Target, an MmcQ/YjbR family DNA-binding protein from Burkholderia: MTSNPLSSPANDQPLGAAASRHADRYAPRIEAGGIVFHLRLAGGLRVEHIGIPFECRGRVFAIHRAPLLGVMQASRYDVADAATGWSIAGLRGDSVDEARAIALEALGRLSPAEWQRKFREMAKRS

Starting binder, a 122-residue nanobody (VHH): QVQLAESGGGLVQAGGSLRLSCAASGRFSDPYYMGWFRQAPGKERDFVAGITGQDGKTYYADSVKGRFTITRDNYKNTLYLQMDSLKPEDTAVYYCKGFRISLRSGKEYVVWGQGTLVTVSS

Predicted complex (target, then binder):
């Protein structure tokens, strides 16, 4: 049950869904124990970003530093779905370990149907 | 209203032990996650240990692994931190945190306790 280290969810085929189009330039990848992914920001912008990967039910997530400069915030870590680049609302912690633990607990409470619906809806967000 | 109340802090010599308790009251009866944090004077609040609600998996900061043990009594809705082999560096105000979220709505509920002081003398 202890799975291998986190694997890249973007095992993008040369010819798969991206074959006849440009390779999916937003596909995440694992590098040197971190994950390079494309964080979605307001206004439809995607930026290349680096996070700490973890896996739940075969899907890869990224723990990353929130790029927020609010007066009432010191430091925090958000959790993003690596494939879509969306941060998952409410999944955050004051440390990497806390963010991971919170995410695994919350995600692990989803039924298979709730899981599929959540990420299908997330893939459709503009 | 939901409250977390810490207790068990005090003065102890290096090498000694203390057990902290965090009692939850109100409607915070099924937290997804509970944890201990600490804040030394002039420093940011640091993670110490955490435990998940259903499967009871535990997480520890490297600085306390092997010395501290987090547990939860689900019947008493109480979180514990057993602190052994205490060092002067462990001196801080220790805070209990509870967390729950609905992933459907994205609404989170975060509750902090008021803190309990632990002083470790050399």
């Amino acid at each position: 049950m202890t799975s291998n280290p986190l694997s890249s969810p973007a095992n993008d085929q040369p010819l798969g869904a991206a074959a006849s189009r440009h390779a999916d330039r937003y596909a995440p990848r694992i590098e040197a124990g971190g994950i390079v992914f494309h964080l979605r920001l307001a206004g439809g912008l995607r930026v290349e970003h680096i996070g700490i990967p973890f896996e739940c039910r075969g899907r890869v997530f990224a723990i990353h530093r929130a790029p927020l400069l609010g007066v009432m915030q010191a430091s925090r870590y958000d959790v993003a779905d690596a494939a879509t680049g969306w941060s998952i609302a409410g999944l955050r912690g004051d440390s990497v370990d806390e963010a991971r633990a919170i995410a695994l607990e919350a995600l692990g409470r989803l039924s298979p149907a709730e899981w599929q619906r959540k990420f299908r809806e997330m893939a459709k967000r503009s | 209203q939901v409250q977390l109340a810490e207790s068990g802090g005090g003065l102890v010599q290096a090498g000694g032990s203390l057990r902290l308790s965090c009692a939850a009251s109100g409607r915070f009866s099924d937290p997804y996650y509970m944890g201990w944090f600490r804040q030394a004077p002039g420093k940011e609040r640091d993670f110490v240990a955490g435990i998940t609600g259903q499967d009871g998996k535990t997480y520890y900061a490297d600085s306390v692994k092997g010395r501290f043990t987090i547990t939860r009594d689900n019947y008493k809705n109480t979180l514990y931190l057993q602190m052994d082999s205490l060092k002067p560096e462990d001196t801080a105000v220790y805070y209990c945190k509870g967390f729950r979220i609905s992933l459907r709505s994205g609404k989170e509920y975060v509750v902090w306790g008021q803190g309990t002081l632990v002083t470790v003398s050399s």

The site comprises a target helix that runs through Glu98, Ile102, Glu105 and Arg109, and an adjoining loop containing Gly90, Leu91 and Arg92. The binder's CDR1 and CDR2 face the helix, while CDR3 reaches both helix and loop. Residues are numbered sequentially along each chain, without an antibody numbering scheme. All structures and outcomes reflect how a structure prediction model sees the interface, and none is a laboratory measurement. Each mutant is compared with the reference, the best design up to that point.

Y59F removes the hydroxyl from a CDR2 tyrosine that rests on target Ala101. The prediction is essentially unchanged, and Tyr59 stays. The phenylalanine keeps that contact and also meets target Asp97, suggesting that the hydroxyl adds little.

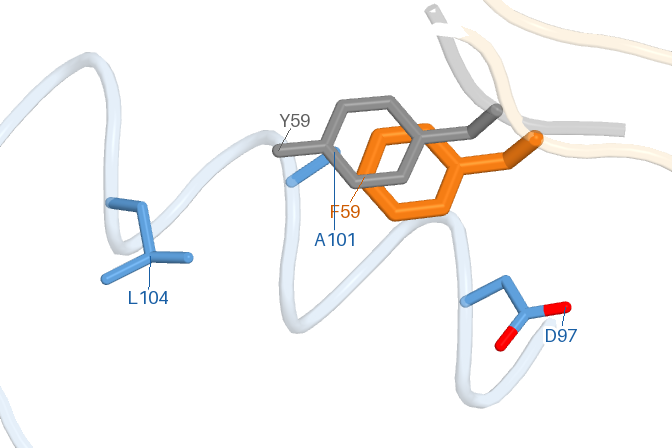
Y59F beside target Asp97, Ala101 and Leu104, with the old side chain gray, the new one orange and target residues blue. Throughout, dashed lines are the polar contacts of just the one model drawn; the text counts only contacts that most of the models share.

E108S replaces a CDR3 glutamate that forms a salt bridge with target Arg92. The modelled interface improves, and this mutant becomes the reference. Ser108 gives up the ion pair and packs against target Gly90. A small neutral side chain may fit closer to the loop, and an exposed salt bridge often yields little once the cost of shedding water is paid.

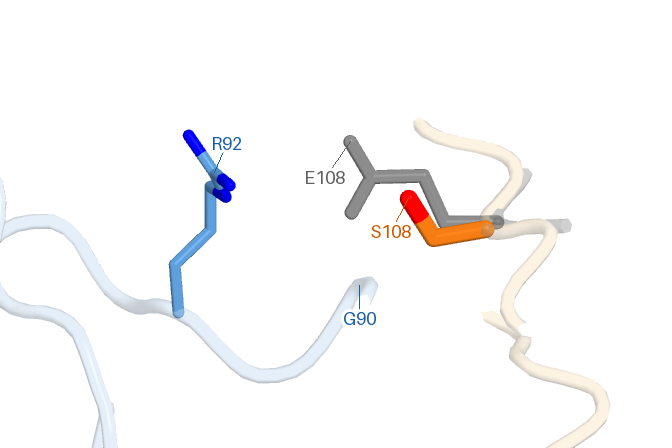
E108S with target Gly90 and Arg92.

In CDR2, Q54T alters a glutamine that lies against target Glu105 and Arg109 and hydrogen-bonds to Glu105 through its backbone. The predicted effect is neutral, so Gln54 remains. Threonine keeps the backbone bond and adds another hydrogen bond to Glu105, which perhaps offsets the lost packing.

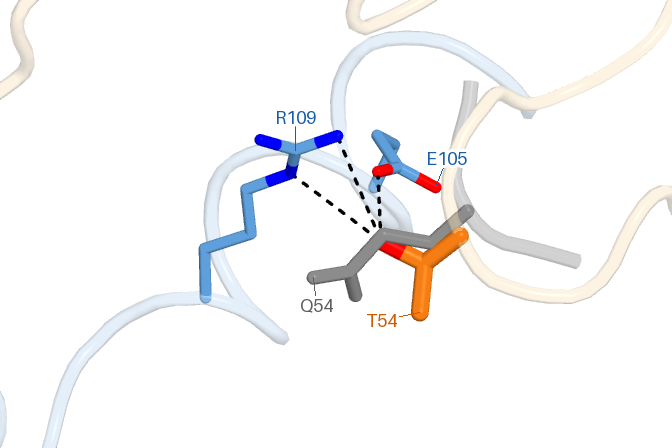
Q54T with target Glu105 and Arg109.

Y33D, Q54Y and L103F are introduced together. Tyr33 of CDR1 covers target Glu98, Ala101 and Ile102, and binder Gln54 contacts target Glu105 and Arg109. Leu103 of CDR3 sits among target Leu91, Ala106, Leu107 and Leu110, with a backbone hydrogen bond to Lys118. The mutant comes out far behind in the prediction and is discarded. The model cannot place it reliably, and no single substitution can be blamed. An aspartate near target Glu98 and a rigid ring in the leucine's pocket are both plausible liabilities.

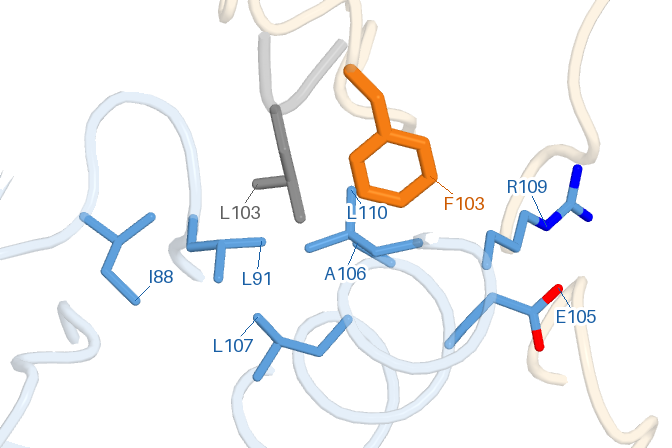
L103F, overlaid on the reference pose, with target Leu91, Ala106, Leu107, Leu110 and nearby residues.

F99L exchanges a CDR3 phenylalanine, packed against target Ile102, for an aliphatic residue. The modelled interface deteriorates, and Phe99 is retained. Leucine still reaches Ile102, so the contacts do not explain the loss, although the broader ring may fill the space better.

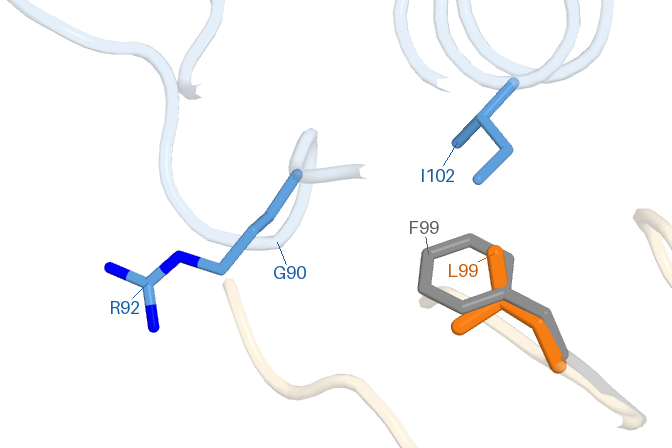
F99L with target Gly90, Arg92 and Ile102.

D30N, P31V and Y32N change consecutive CDR1 residues. Asp30 forms a salt bridge with target Arg109, the Pro31 backbone hydrogen-bonds to the same arginine, and Tyr32 lies across target Glu105, Ala106 and Arg109. The mutant finishes level in the prediction and is not adopted. Asn30 only grazes the arginine, Val31 preserves the backbone bond, and Asn32 packs on Glu105 alone. The original side chains appear dispensable as a set, though opposing effects could cancel.

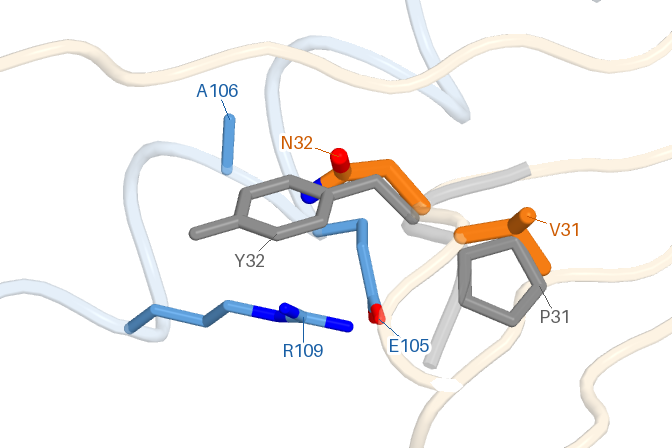
Y32N and P31V with target Glu105, Ala106 and Arg109.

I101V trims one carbon from a CDR3 isoleucine that contacts target Gly90 and Leu91. The predicted effect is positive, and the substitution is carried forward. Valine keeps both partners, and binder Gly106 gains a backbone-to-backbone hydrogen bond with target Gly90, while binder Pro31 loses its bond to target Arg109. The shorter side chain probably lets CDR3 settle closer to the target loop.

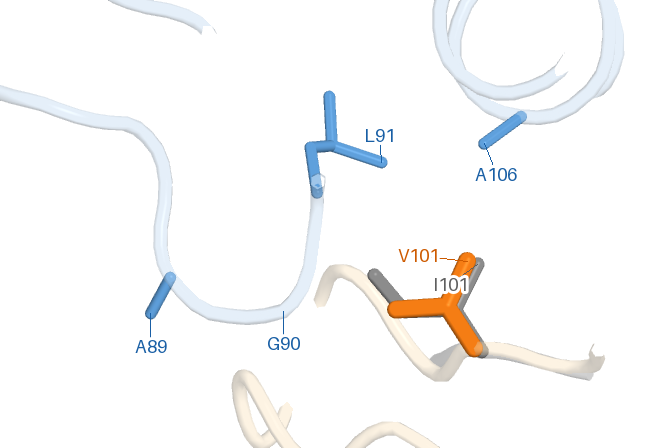
I101V with target Ala89, Gly90, Leu91 and Ala106.

D55L replaces a CDR2 aspartate in marginal contact with target Glu105. The mutant comes out ahead in the prediction and takes over as the reference. Leu55 packs against target Leu104 and Glu105, and its backbone hydrogen-bonds to the latter. Binder Pro31 regains its bond to target Arg109, whereas framework Phe37 loses target Asp94 and Glu98, and framework Phe47 loses target Ser95. Exchanging a like charge for nonpolar packing on the helix seems to outweigh those losses.

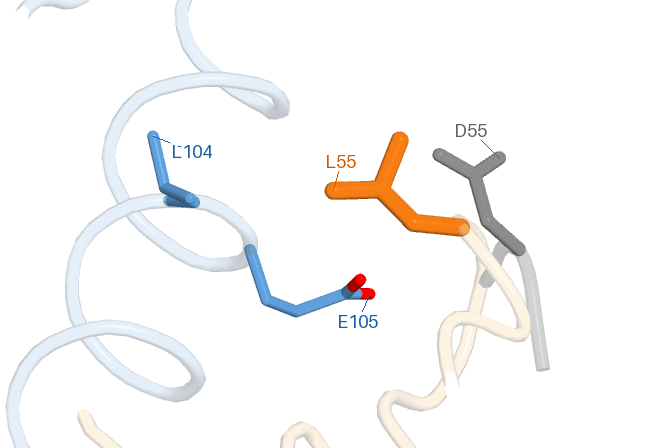
D55L with target Leu104 and Glu105.

The next mutant combines Y33S, L103R and G106S. These affect the tyrosine over target Glu98, Ala101 and Ile102, the leucine in the target's hydrophobic pocket, and the glycine bonded to target Gly90. The predicted effect is strongly negative, and the reference stands. No dependable binding pose emerges. Removing the ring, pushing a charge among leucines and restricting the glycine's backbone could each contribute.

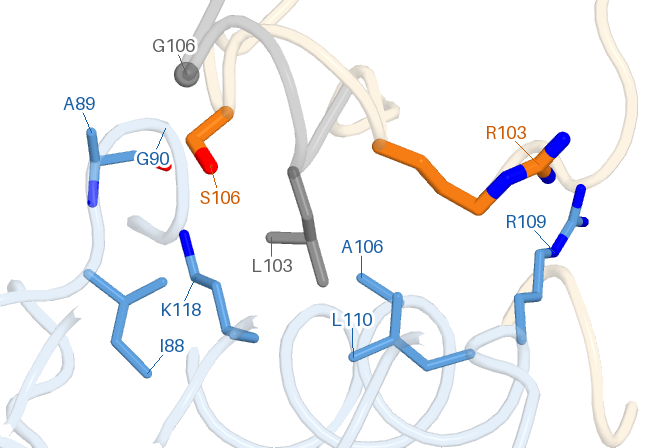
L103R and G106S, overlaid on the reference pose, with target Gly90, Ala106, Leu110 and nearby residues.

G53N adds a side chain to a CDR2 glycine at the fringe of target Glu105 and Arg109. The modelled interface holds steady, and the glycine is kept. Asparagine is just as peripheral, although binder Gln54 now packs on target Glu105. The position apparently has room to spare.

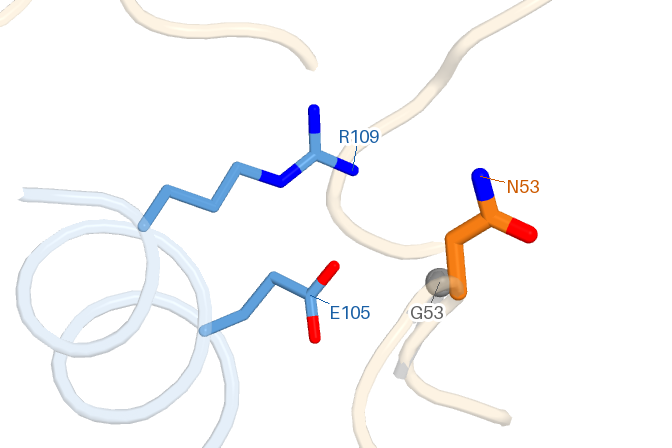
G53N with target Glu105 and Arg109.

Y33D, T52V and L103A pair changes at the helix-facing tyrosine and the pocket leucine with one at CDR2 Thr52, which contacts target Ala101 and Glu105. This mutant falls far behind in the prediction and is dropped. Its placement on the target is uncertain. Alanine would leave the pocket largely empty, but every mutant that replaces binder Tyr33 also replaces binder Leu103, so their contributions cannot be separated.

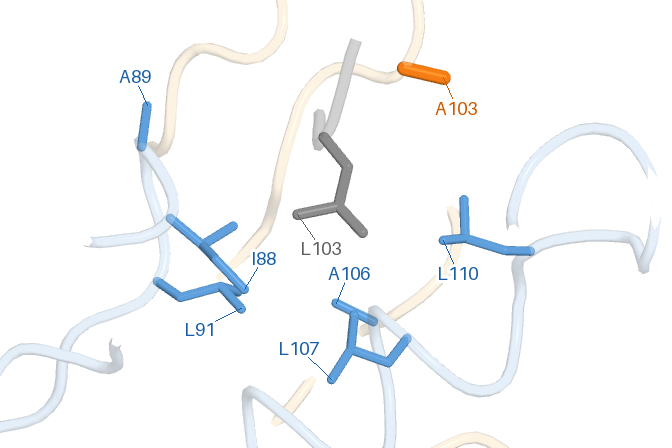
L103A, overlaid on the reference pose, with target Leu91, Ala106, Leu107, Leu110 and nearby residues.

Y32T, G53N and L103M span all three CDRs. They replace the tyrosine on target Glu105, Ala106 and Arg109, the peripheral glycine, and the pocket leucine. The modelled interface improves, and all three enter the reference. Thr32 packs on target Ile102 and Glu105, and Asn53 remains marginal. Met103 contacts target Leu91, Ala106 and Leu110, without the Leu107 contact or the Lys118 bond. Because G53N alone is neutral, the gain probably involves the compact threonine, the flexible nonpolar methionine, or both.

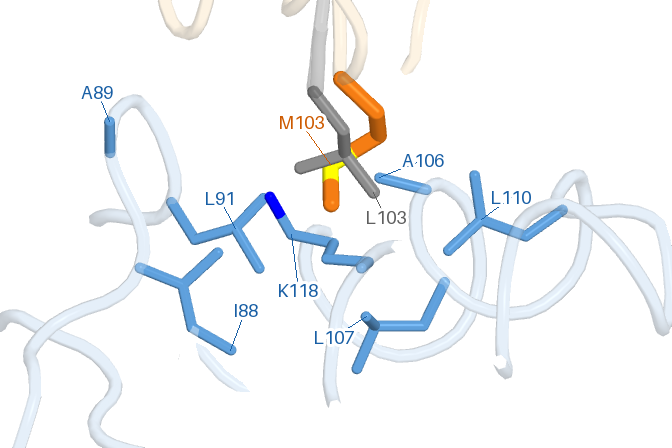
L103M with target Leu91, Ala106, Leu107, Leu110, Lys118 and nearby residues.

R104N removes the charge from a CDR3 arginine that has no persistent target contact. The predicted effect is negligible, and the arginine stays. Asparagine also finds no partner, consistent with a position outside the interface.

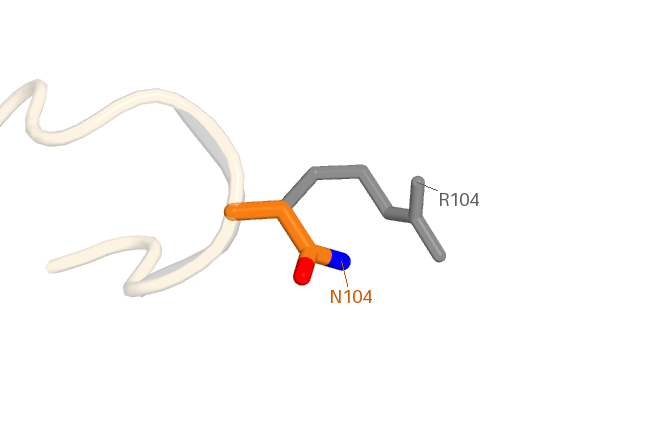
R104N, with no target residue near enough to draw.

S105T adds a methyl group to the adjacent CDR3 serine, which likewise makes no lasting target contact. The mutant ties with the reference in the prediction and is set aside. Threonine does not engage the target either, which likely explains the tolerance.

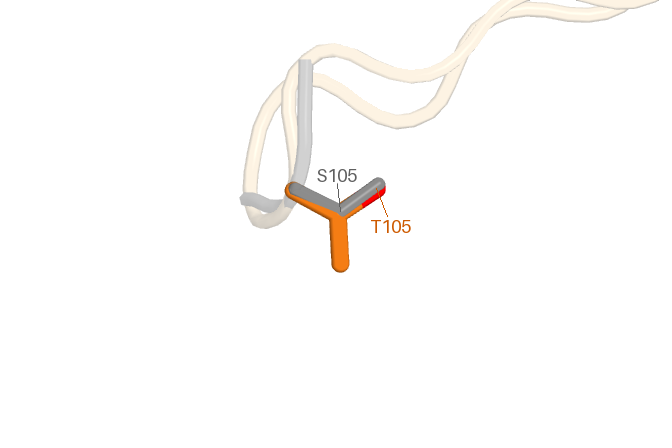
S105T, with no target residue within drawing range.

G106V places a branched side chain on the CDR3 glycine whose backbone bonds to that of target Gly90. The modelled interface deteriorates sharply, so the glycine remains. Valine touches target Ala89, but the hydrogen bond disappears. The close approach probably needs glycine's small size or its conformational freedom.

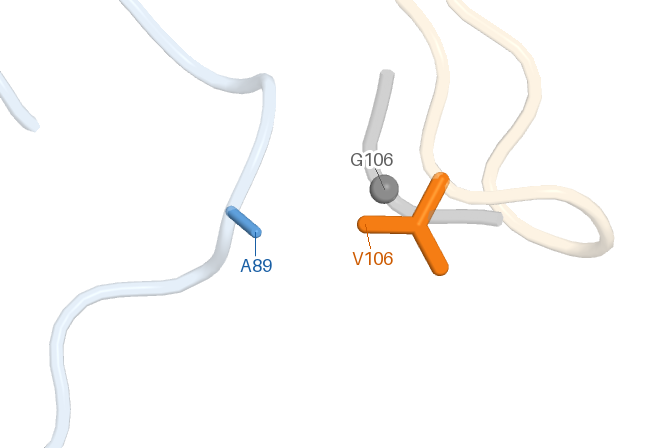
G106V with target Ala89.

Y59F is tested again on the current reference, where binder Tyr59 still rests on target Ala101. The prediction does not shift appreciably, and the tyrosine is kept. Phenylalanine makes the same contact, again suggesting that the hydroxyl is dispensable.

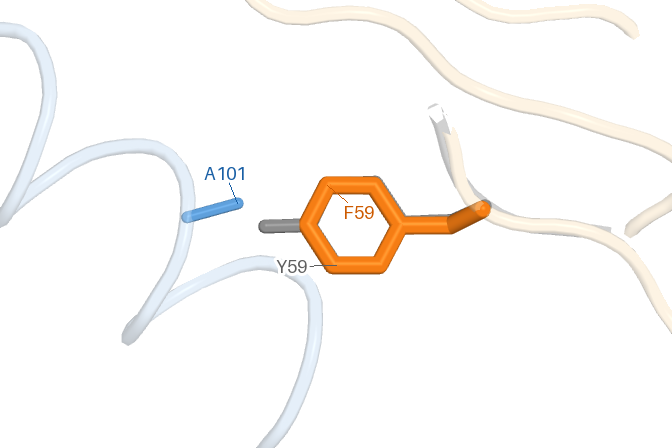
Y59F with target Ala101.

V101S puts a small polar residue in place of the CDR3 valine packed on target Gly90 and Leu91. The predicted effect is negative and large, and Val101 is retained. Serine hydrogen-bonds to the target Gly90 backbone but loses the packing. Taken with I101V, this suggests that trimming helps only while enough nonpolar surface remains against the loop.

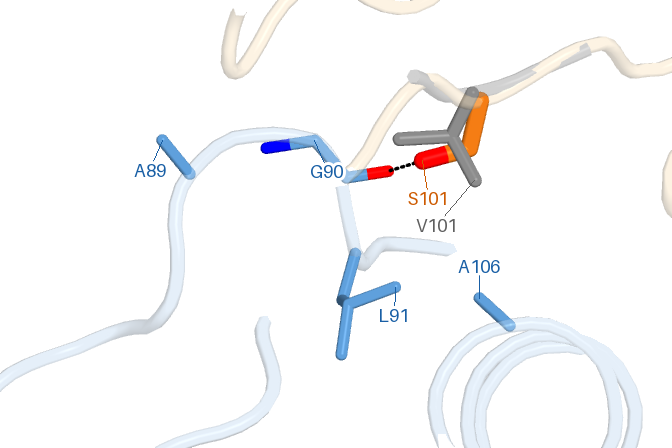
V101S with target Ala89, Gly90, Leu91 and Ala106.

P31L, Q54T and F99Y are made together. Binder Pro31 hydrogen-bonds to target Arg109, binder Gln54 bonds to target Glu105 and packs on Arg109, and binder Phe99 now contacts target Arg92 as well as Ile102. The mutant comes out behind in the prediction and is not kept. Thr54 adds a hydrogen bond to target Glu105, Tyr99 stays on Ile102 and bonds to the Gly90 backbone, and binder Tyr33 bonds to target Glu98. However, Leu31 scarcely reaches target Arg109, binder Asp30 loses its salt bridge there, and binder Leu55 no longer packs on the helix. The new hydrogen bonds apparently fail to compensate, though no one substitution is shown to be responsible.

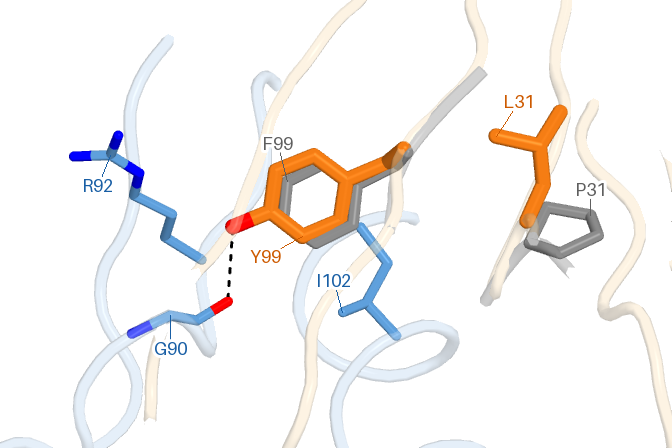
F99Y and P31L with target Gly90, Arg92 and Ile102.

The best design overall carries Y32T, G53N, D55L, I101V, L103M and E108S. It comes out far ahead of the starting nanobody in the prediction, and its interface is modelled with confidence.

Final binder: QVQLAESGGGLVQAGGSLRLSCAASGRFSDPTYMGWFRQAPGKERDFVAGITNQLGKTYYADSVKGRFTITRDNYKNTLYLQMDSLKPEDTAVYYCKGFRVSMRSGKSYVVWGQGTLVTVSS

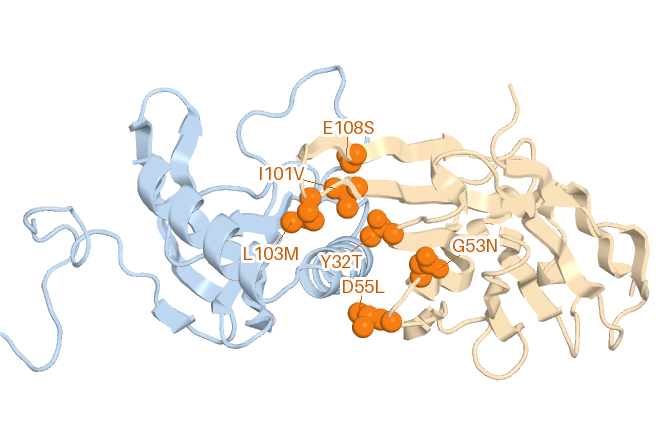
The final complex, with the target pale blue, the binder pale orange and side chains that differ from the start as orange spheres.

Against this target, the predictions favor close, largely nonpolar packing. At the target loop around Gly90 and Leu91, they favor a compact hydrophobic residue at binder position 101, glycine at 106 for backbone pairing, and serine over glutamate at 108. The pocket formed by target Leu91, Ala106 and Leu110 accommodates methionine or leucine at binder position 103. Along the helix, phenylalanine at binder position 99 is preferred to leucine against target Ile102, and leucine at 55 to aspartate beside target Leu104 and Glu105. Binder Tyr33 is best preserved, although it is never tested alone, and Thr32 fits next to it. Binder positions 53, 54, 59, 104 and 105 tolerate the single substitutions tried.

The predictions disfavor an acid beside target Glu105, a branched side chain at binder position 106, and trading nonpolar packing for a hydrogen bond at 101. They also disfavor combinations that remove binder Tyr33 while placing an aromatic, charged or very small residue at 103.